# Nanobody mutants against a DUF3168 domain-containing protein

The target was a DUF3168 domain-containing protein from Sphingomonadaceae.

Target sequence: MEEALRDLLLIAAPIAGVVGRRIDWGVRSQGSALPAITLHQIGGNPTMLLDGPADWERDRIQIDCLGRTYKASRDLADAIAGRRGVLVGYRGDHKGHRLRTFVVGRRSDNDSDTVGPVFRASIDVMIWHTPSPME

Starting nanobody, numbered sequentially rather than by an antibody scheme: QVQLQESGGGLVQPGGSLRLSCAASGSTSIIKFMGWYRQDPGKGRELVALIFSDGEIDYAGSVKGRFTISRDNAKNTVYLEMSSLKPEDTAVYYCNALERRPGYYTEEFWGQGTQVTVSS

Modelled complex:
């Protein structure tokens, strides 16, 4: 699932045009490489599989949209979770997984690094996923 | 605010049938997902069946062929028809729903649960 979600964001033109390939799981480097996106698995117990691996699973993912200005972080978050946001009710097959996404929360804060202010817009997304049908 | 009301639980003999209902009231928007979970004492909740607003359905492997989920979109109600019930199906069954909210958020709701007991 992690590779499928990252790739889904990487191929979305409104996102790729802003962050390029700066979409990473976890916390990585600091500095001037903003705007960027970081992905974090947060909370939620996985659904127990009763028979085999074909059942739907559910994860809660925090998506941090990072920018040097408030507007940069907000515009990036709007591309993900706004009116035409990529993950607002997404339904499709991607990288061998069937995905359904639901935006469940959004918040903002700010911090700093060695370069200056870092504005963060965080989106909580619920992702239902299952291996794509082989048929 | 969405409220989920389950009904139809009870005591049934092995091999018997029950029909659970879950009515969603207070919805002001589209309910994108409805599903049934169950929980044995001392265990976590497990998915039993799901249905998305576009009609896509899936089941836990242990209930495939015995349980049928359906949805009446006009009434915002989901049903679980359970047949060939086994003692292993004994659990509290919870209704779950995801409603689209203003600002493109989705909010999750749970029912209070209904007990299903399969015993002679």
């Amino acid at each position: 699932m992690e590779e499928a979600l990252r790739d889904l964001l990487l191929i979305a033109a409104p996102i790729a045009g802003v962050v390029g390939r700066r979409i990473d799981w976890g916390v990585r480097s600091q500095g001037s490489a903003l705007p960027a996106i970081t992905l974090h698995q947060i909370g939620g117990n996985p659904t127990m599989l009763l028979d085999g691996p074909a059942d739907w699973e559910r994860d809660r993912i925090q998506i941090d949209c990072l920018g040097r200005t408030y507007k940069a972080s907000r515009d990036l978050a709007d591309a993900i979770a706004g009116r035409r946001g990529v993950l607002v009710g997404y339904r499709g097959d991607h990288k061998g997984h069937r995905l359904r996404t639901f935006v469940v929360g959004r918040r903002s804060d700010n911090d700093s690094d060695t370069v200056g202010p870092v504005f963060r817009a965080s989106i909580d997304v619920m992702i239902w996923h299952t291996p794509s049908p082989m048929e | 605010q969405v409220q989920l009301q389950e009904s139809g639980g009870g005591l049934v003999q092995p091999g018997g049938s029950l029909r659970l209902s879950c009515a969603a009231s207070g919805s002001t928007s589209i309910i994108k997902f409805m599903g049934w979970y169950r929980q044995d004492p001392g265990k976590g909740r497990e998915l039993v069946a799901l249905i998305f607003s576009d009609g896509e359905i899936d089941y836990a492997g242990s209930v495939k062929g015995r349980f049928t989920i359906s949805r009446d979109n006009a009434k915002n109600t989901v049903y679980l028809e359970m047949s060939s019930l086994k003692p292993e199906d004994t659990a509290v069954y919870y209704c779950n729903a995801l409603e689209r909210r203003p600002g493109y958020y989705t909010e999750e709701f749970w029912g209070q649960g209904t007990q299903v007991t399969v015993s002679s």

All structures and binding effects here are model predictions, and experiments might show otherwise.

## The CDR3 and CDR1 contacts

G103T/E108Q, compared with the starting sequence, was predicted to reduce affinity. Binder G103 had only grazed target A81, whereas E108 had formed a salt bridge with target R58. Glutamine lacks that charge, a possible cause, but the mutant could not be placed reliably on the target.

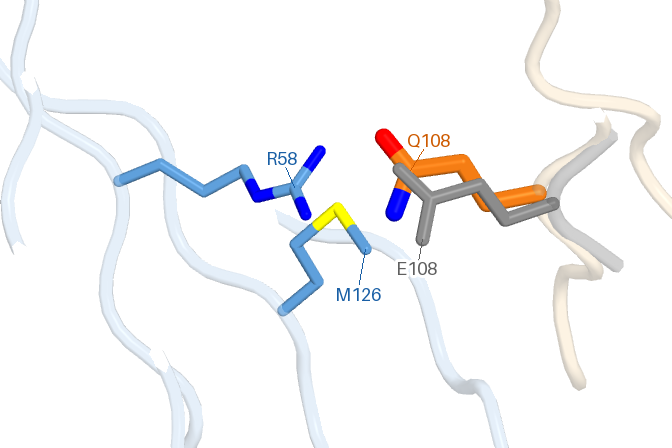
E108Q, overlaid on the earlier pose near target R58 and M126, with the old side chain gray, the new one orange and target residues blue. Here and below, any dashes link polar atoms that lie close in one sampled model; the description keeps to bonds found in a majority of the models.

The computed binding outcome for K32Q/Y104P was a large gain. Glutamine in CDR1 packed against target F102, as lysine had. Proline in CDR3 kept the tyrosine's contacts with target G82 and V88 and exchanged R83 for A81. Its compact ring may have stiffened the loop, although neither replacement was tested alone. This mutant became the parent sequence.

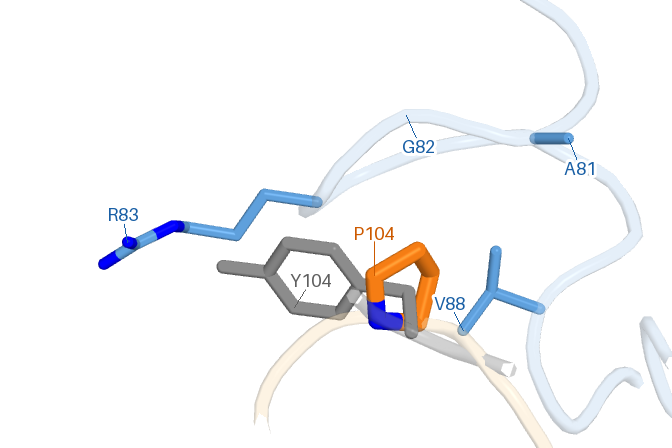
Y104P with target A81, G82, R83 and V88.

## The aromatic patch and its margins

Per the model, F52W/R100W probably lowered affinity. Binder F52 had rested against target W56, R100, F102 and W128, but tryptophan reached only R100 and F102. The CDR3 tryptophan at 100 gained packing on target V88, G89 and F102, yet the pose shifted and binder L47 lost target W128. The added bulk may have unseated the aromatic contacts.

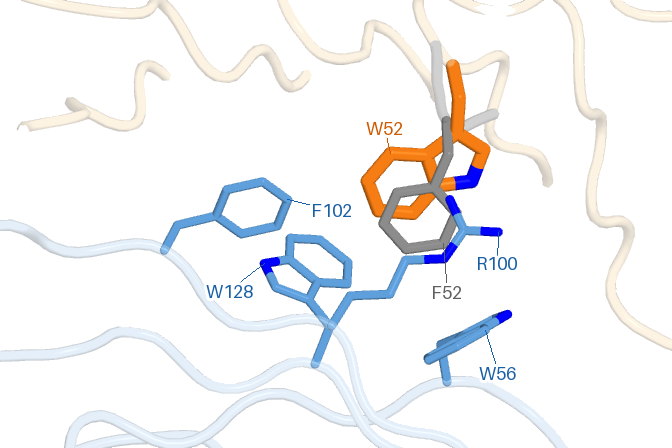
F52W with target W56, R100, F102 and W128.

The modelled interaction between the target and the Y59F/Y105E variant was essentially unaffected. Binder position 59 lost only glancing contacts with target A54 and D55. Glutamate at 105 merely brushed the target strand from V103 to R106, where tyrosine had packed, suggesting that the ring was dispensable. The parent sequence was retained.

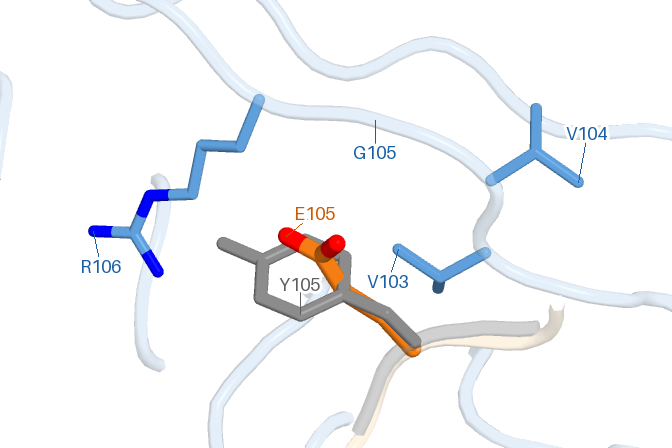
Y105E with target V103, V104, G105 and R106.

L50F/L98P left the nanobody a much weaker predicted binder, with no dependable pose. Binder L50 had packed against target W56 and W128, and binder L98 against target F102 and M126. Phenylalanine could have crowded the tryptophans, and proline could have distorted the base of CDR3.

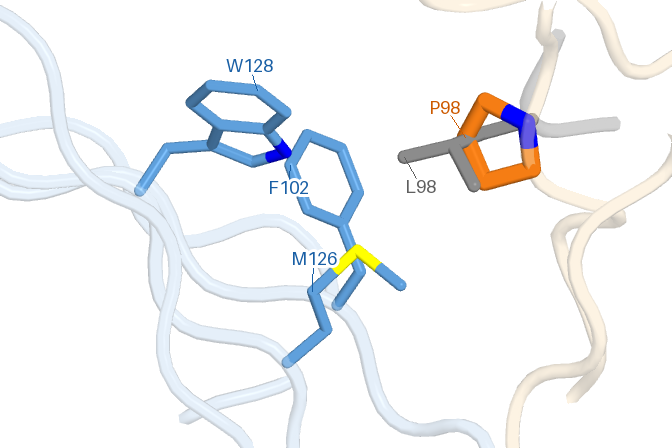
L98P, overlaid on the earlier pose near target F102, M126 and W128.

With Q32M/E56N/E108Y, the nanobody appeared in the model to bind far less tightly. Binder Q32 had touched target F102, E56 had paired with target R98 and R100, and E108 with target R58. Removing acids that faced arginines was a plausible cause, but the pose was too uncertain to reveal new contacts.

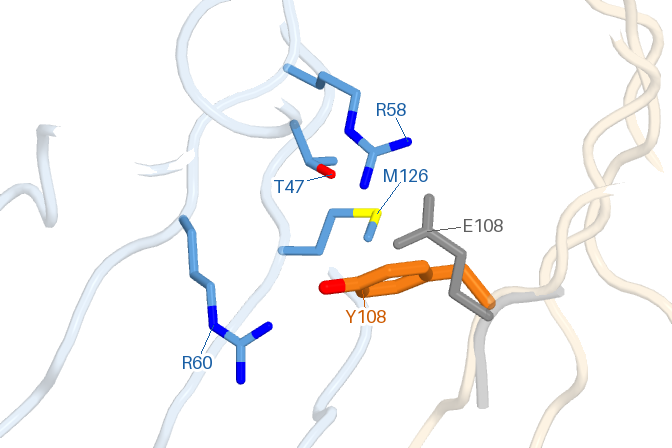
E108Y, overlaid on the earlier pose near target T47, R58, R60 and M126.

## CDR2 and the target loop around D55

I57T/D58G, compared with the parent sequence, was predicted to enhance affinity. Binder D58 had packed on target W56 but lay close to the like charge of target D55. Glycine removed that charge, and both new residues touched the loop only lightly. Target D55 now formed hydrogen bonds with the backbone of binder Y59 and a salt bridge with binder K64, so relieved repulsion may have let the loop settle. Both replacements were carried forward.

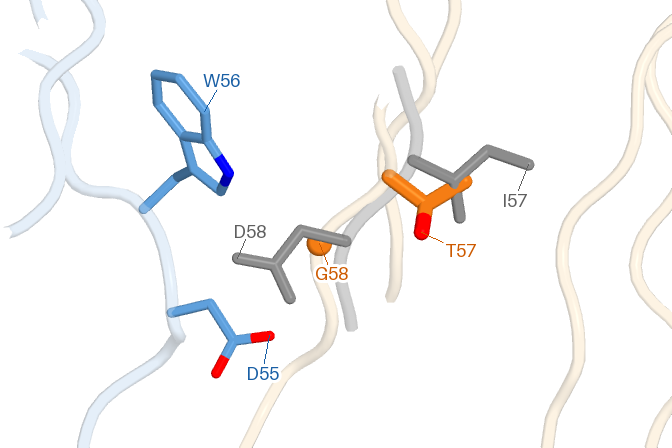
D58G and I57T with target D55 and W56.

The predicted binding outcome for Y59R/E108D, against this new parent sequence, was a loss. Binder R59 kept a hydrogen bond from its backbone to target D55 but lost the one joining the two backbones. Aspartate at 108 preserved the charge but not the salt bridge with target R58, presumably because it was too short.

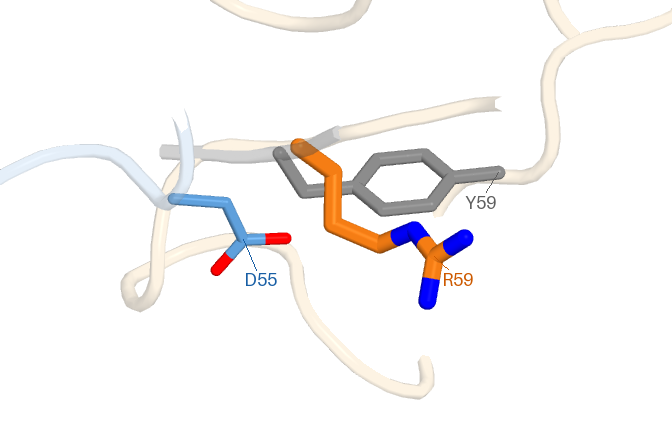
Y59R with target D55.

Per the model, G58H/Y59K probably did not alter affinity. Histidine packed on target D55 and W56, which glycine had only skimmed, and binder F33 gained target F102 and M126. However, K59 lacked the tyrosine's backbone hydrogen bonds, and binder K64 lost its salt bridge with target D55. These changes may have cancelled out, and the parent sequence stood.

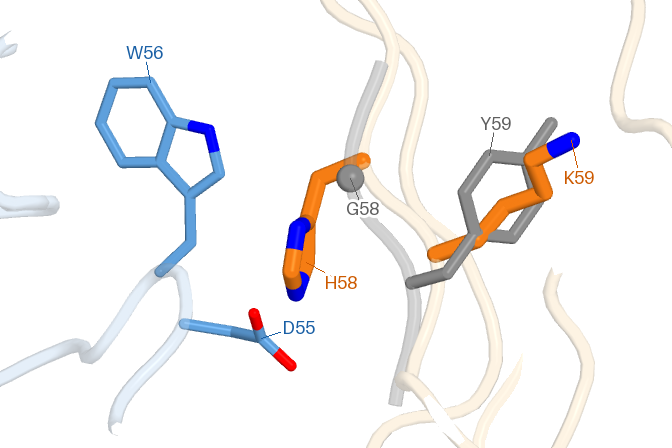
G58H and Y59K with target D55 and W56.

## The target strands and their neighboring loops

The computed interaction between the target and the F33L/N96K/E108D variant suffered greatly. Binder L33 still packed on target W128, and position 96 made no stable contact before or after. D108 again failed to pair with target R58. The pose shifted, separating binder L98 from target M126 and binder P104 from target G82, and no single replacement could be blamed.

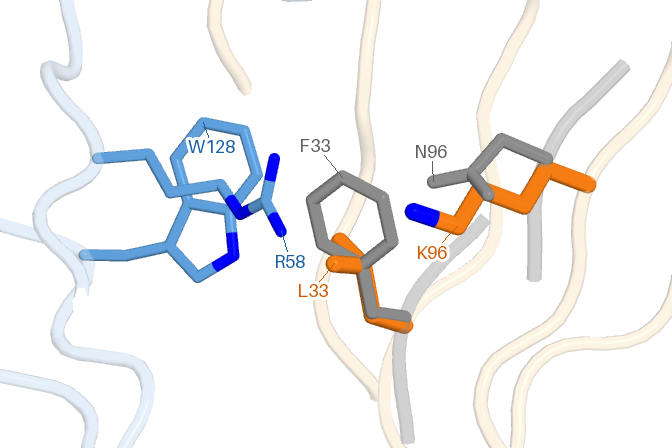
F33L and N96K with target R58 and W128.

D54G/P104L left the nanobody a weaker predicted binder. Glycine gave up the salt bridges from binder D54 to target R91 and R100, although binder E56 picked up R91. Leucine at 104 lost the proline's packing on target G82 and V88. Either loss could have accounted for the result.

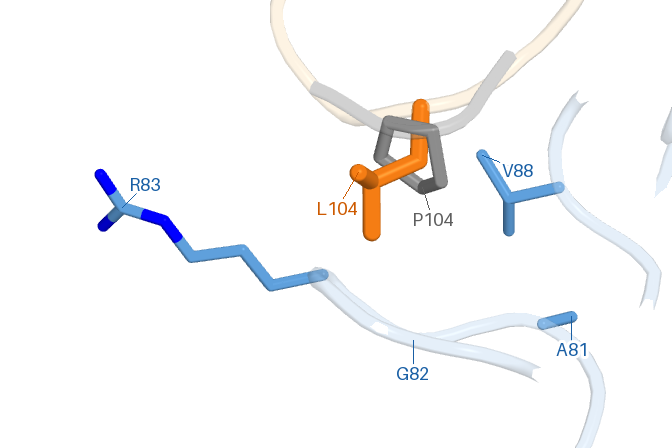
P104L with target A81, G82, R83 and V88.

With P102S/Y105I/T106N, the nanobody appeared in the model to bind more tightly. Binder position 102 stayed off the target. I105 packed on target V103 and V104, where tyrosine had covered V103, G105 and R106. N106 gave up the threonine's packing on target F102, kept the backbone pairing with V103 and added a side-chain hydrogen bond to that backbone. Binder F33 also gained target F102 and M126, and binder Y37 bonded to target R58. A better fit along the strand may have helped, and all three replacements entered the parent sequence.

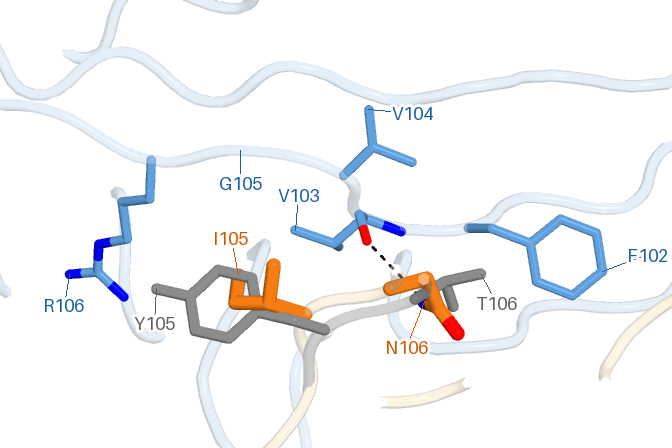
Y105I and T106N with target F102 through R106.

F33W/L98T/I105L, compared with that parent sequence, was predicted to reduce affinity sharply. Binder F33 had packed on target F102, M126 and W128, whereas tryptophan only grazed target R58 in a shifted pose. Binder T98 and L105 held no steady contacts. Changing size and shape across the hydrophobic center probably spoiled its fit.

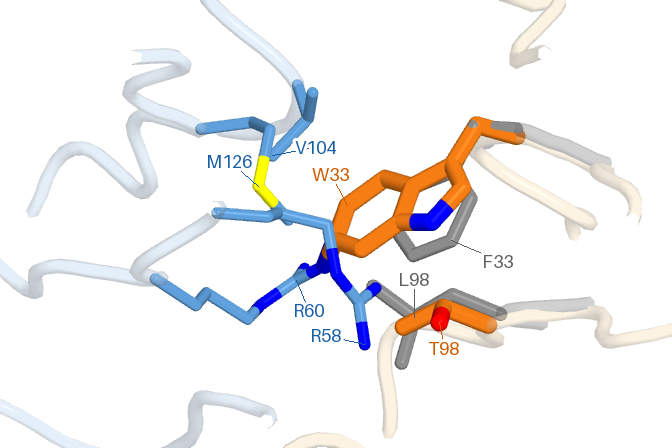
F33W and L98T near target R58, R60, V104 and M126, with the old binder overlaid on the new pose.

The modelled binding outcome for E56I/L98F was a large loss. Binder I56 still packed on target W56 but could not form salt bridges with target R98 and R100. Binder F98 kept target M126 and traded F102 for V104, while binder F33 lost M126. Both lost charge pairing and crowding may have contributed.

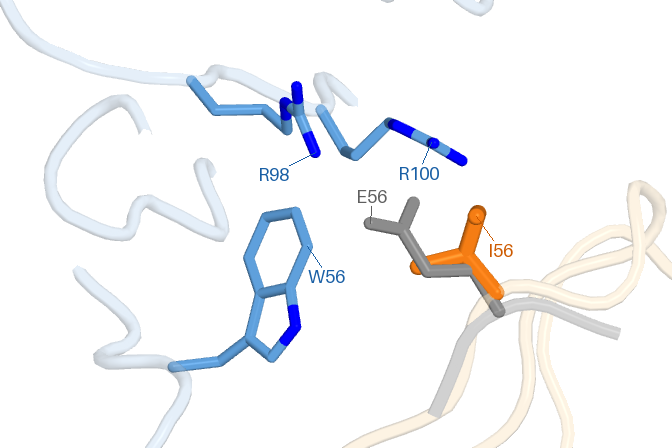
E56I with target W56, R98 and R100.

Per the model, I105V/N106E probably lowered affinity. The shorter binder V105 kept target V104 but lost V103. Binder E106 packed on target F102 and retained the backbone pairing with V103, but lost the side-chain hydrogen bond, which a carboxylate cannot donate. The strand was perhaps held less firmly as a result.

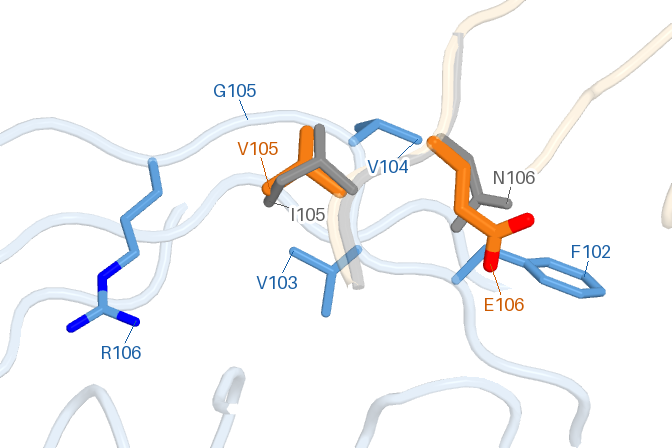
N106E and I105V with target F102 through R106.

## The complete interface

The best design carried K32Q/I57T/D58G/P102S/Y104P/Y105I/T106N. It had a confidently modelled interface and was predicted to bind far better than the starting nanobody.

Final sequence: QVQLQESGGGLVQPGGSLRLSCAASGSTSIIQFMGWYRQDPGKGRELVALIFSDGETGYAGSVKGRFTISRDNAKNTVYLEMSSLKPEDTAVYYCNALERRSGPINEEFWGQGTQVTVSS

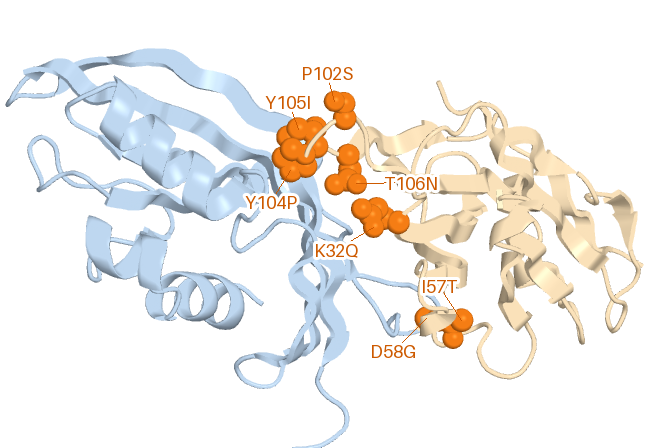
The final complex, with the target pale blue, the binder pale orange and side chains that differ from the start as orange spheres.

Because replacements were always combined, preferences at single positions remained inferences. The predictions favored a hydrophobic center of binder F33, L47, L50, F52 and L98 against target W56, F102, M126 and W128. Around it they favored acids facing arginines: binder D54 and E56 for target R91, R98 and R100, and a full-length glutamate at 108 for target R58. Near target D55, they favored an uncharged binder residue at 58, leaving the Y59 backbone and K64 free to engage it. In CDR3, they favored proline at 104 against target G82 and V88, isoleucine at 105 against target V103 and V104, and a hydrogen-bond donor such as asparagine at 106.

The changes to avoid, according to the predictions, were enlarging or shrinking the central hydrophobic side chains, removing or shortening the acids that met arginines, and placing a negative charge beside target D55.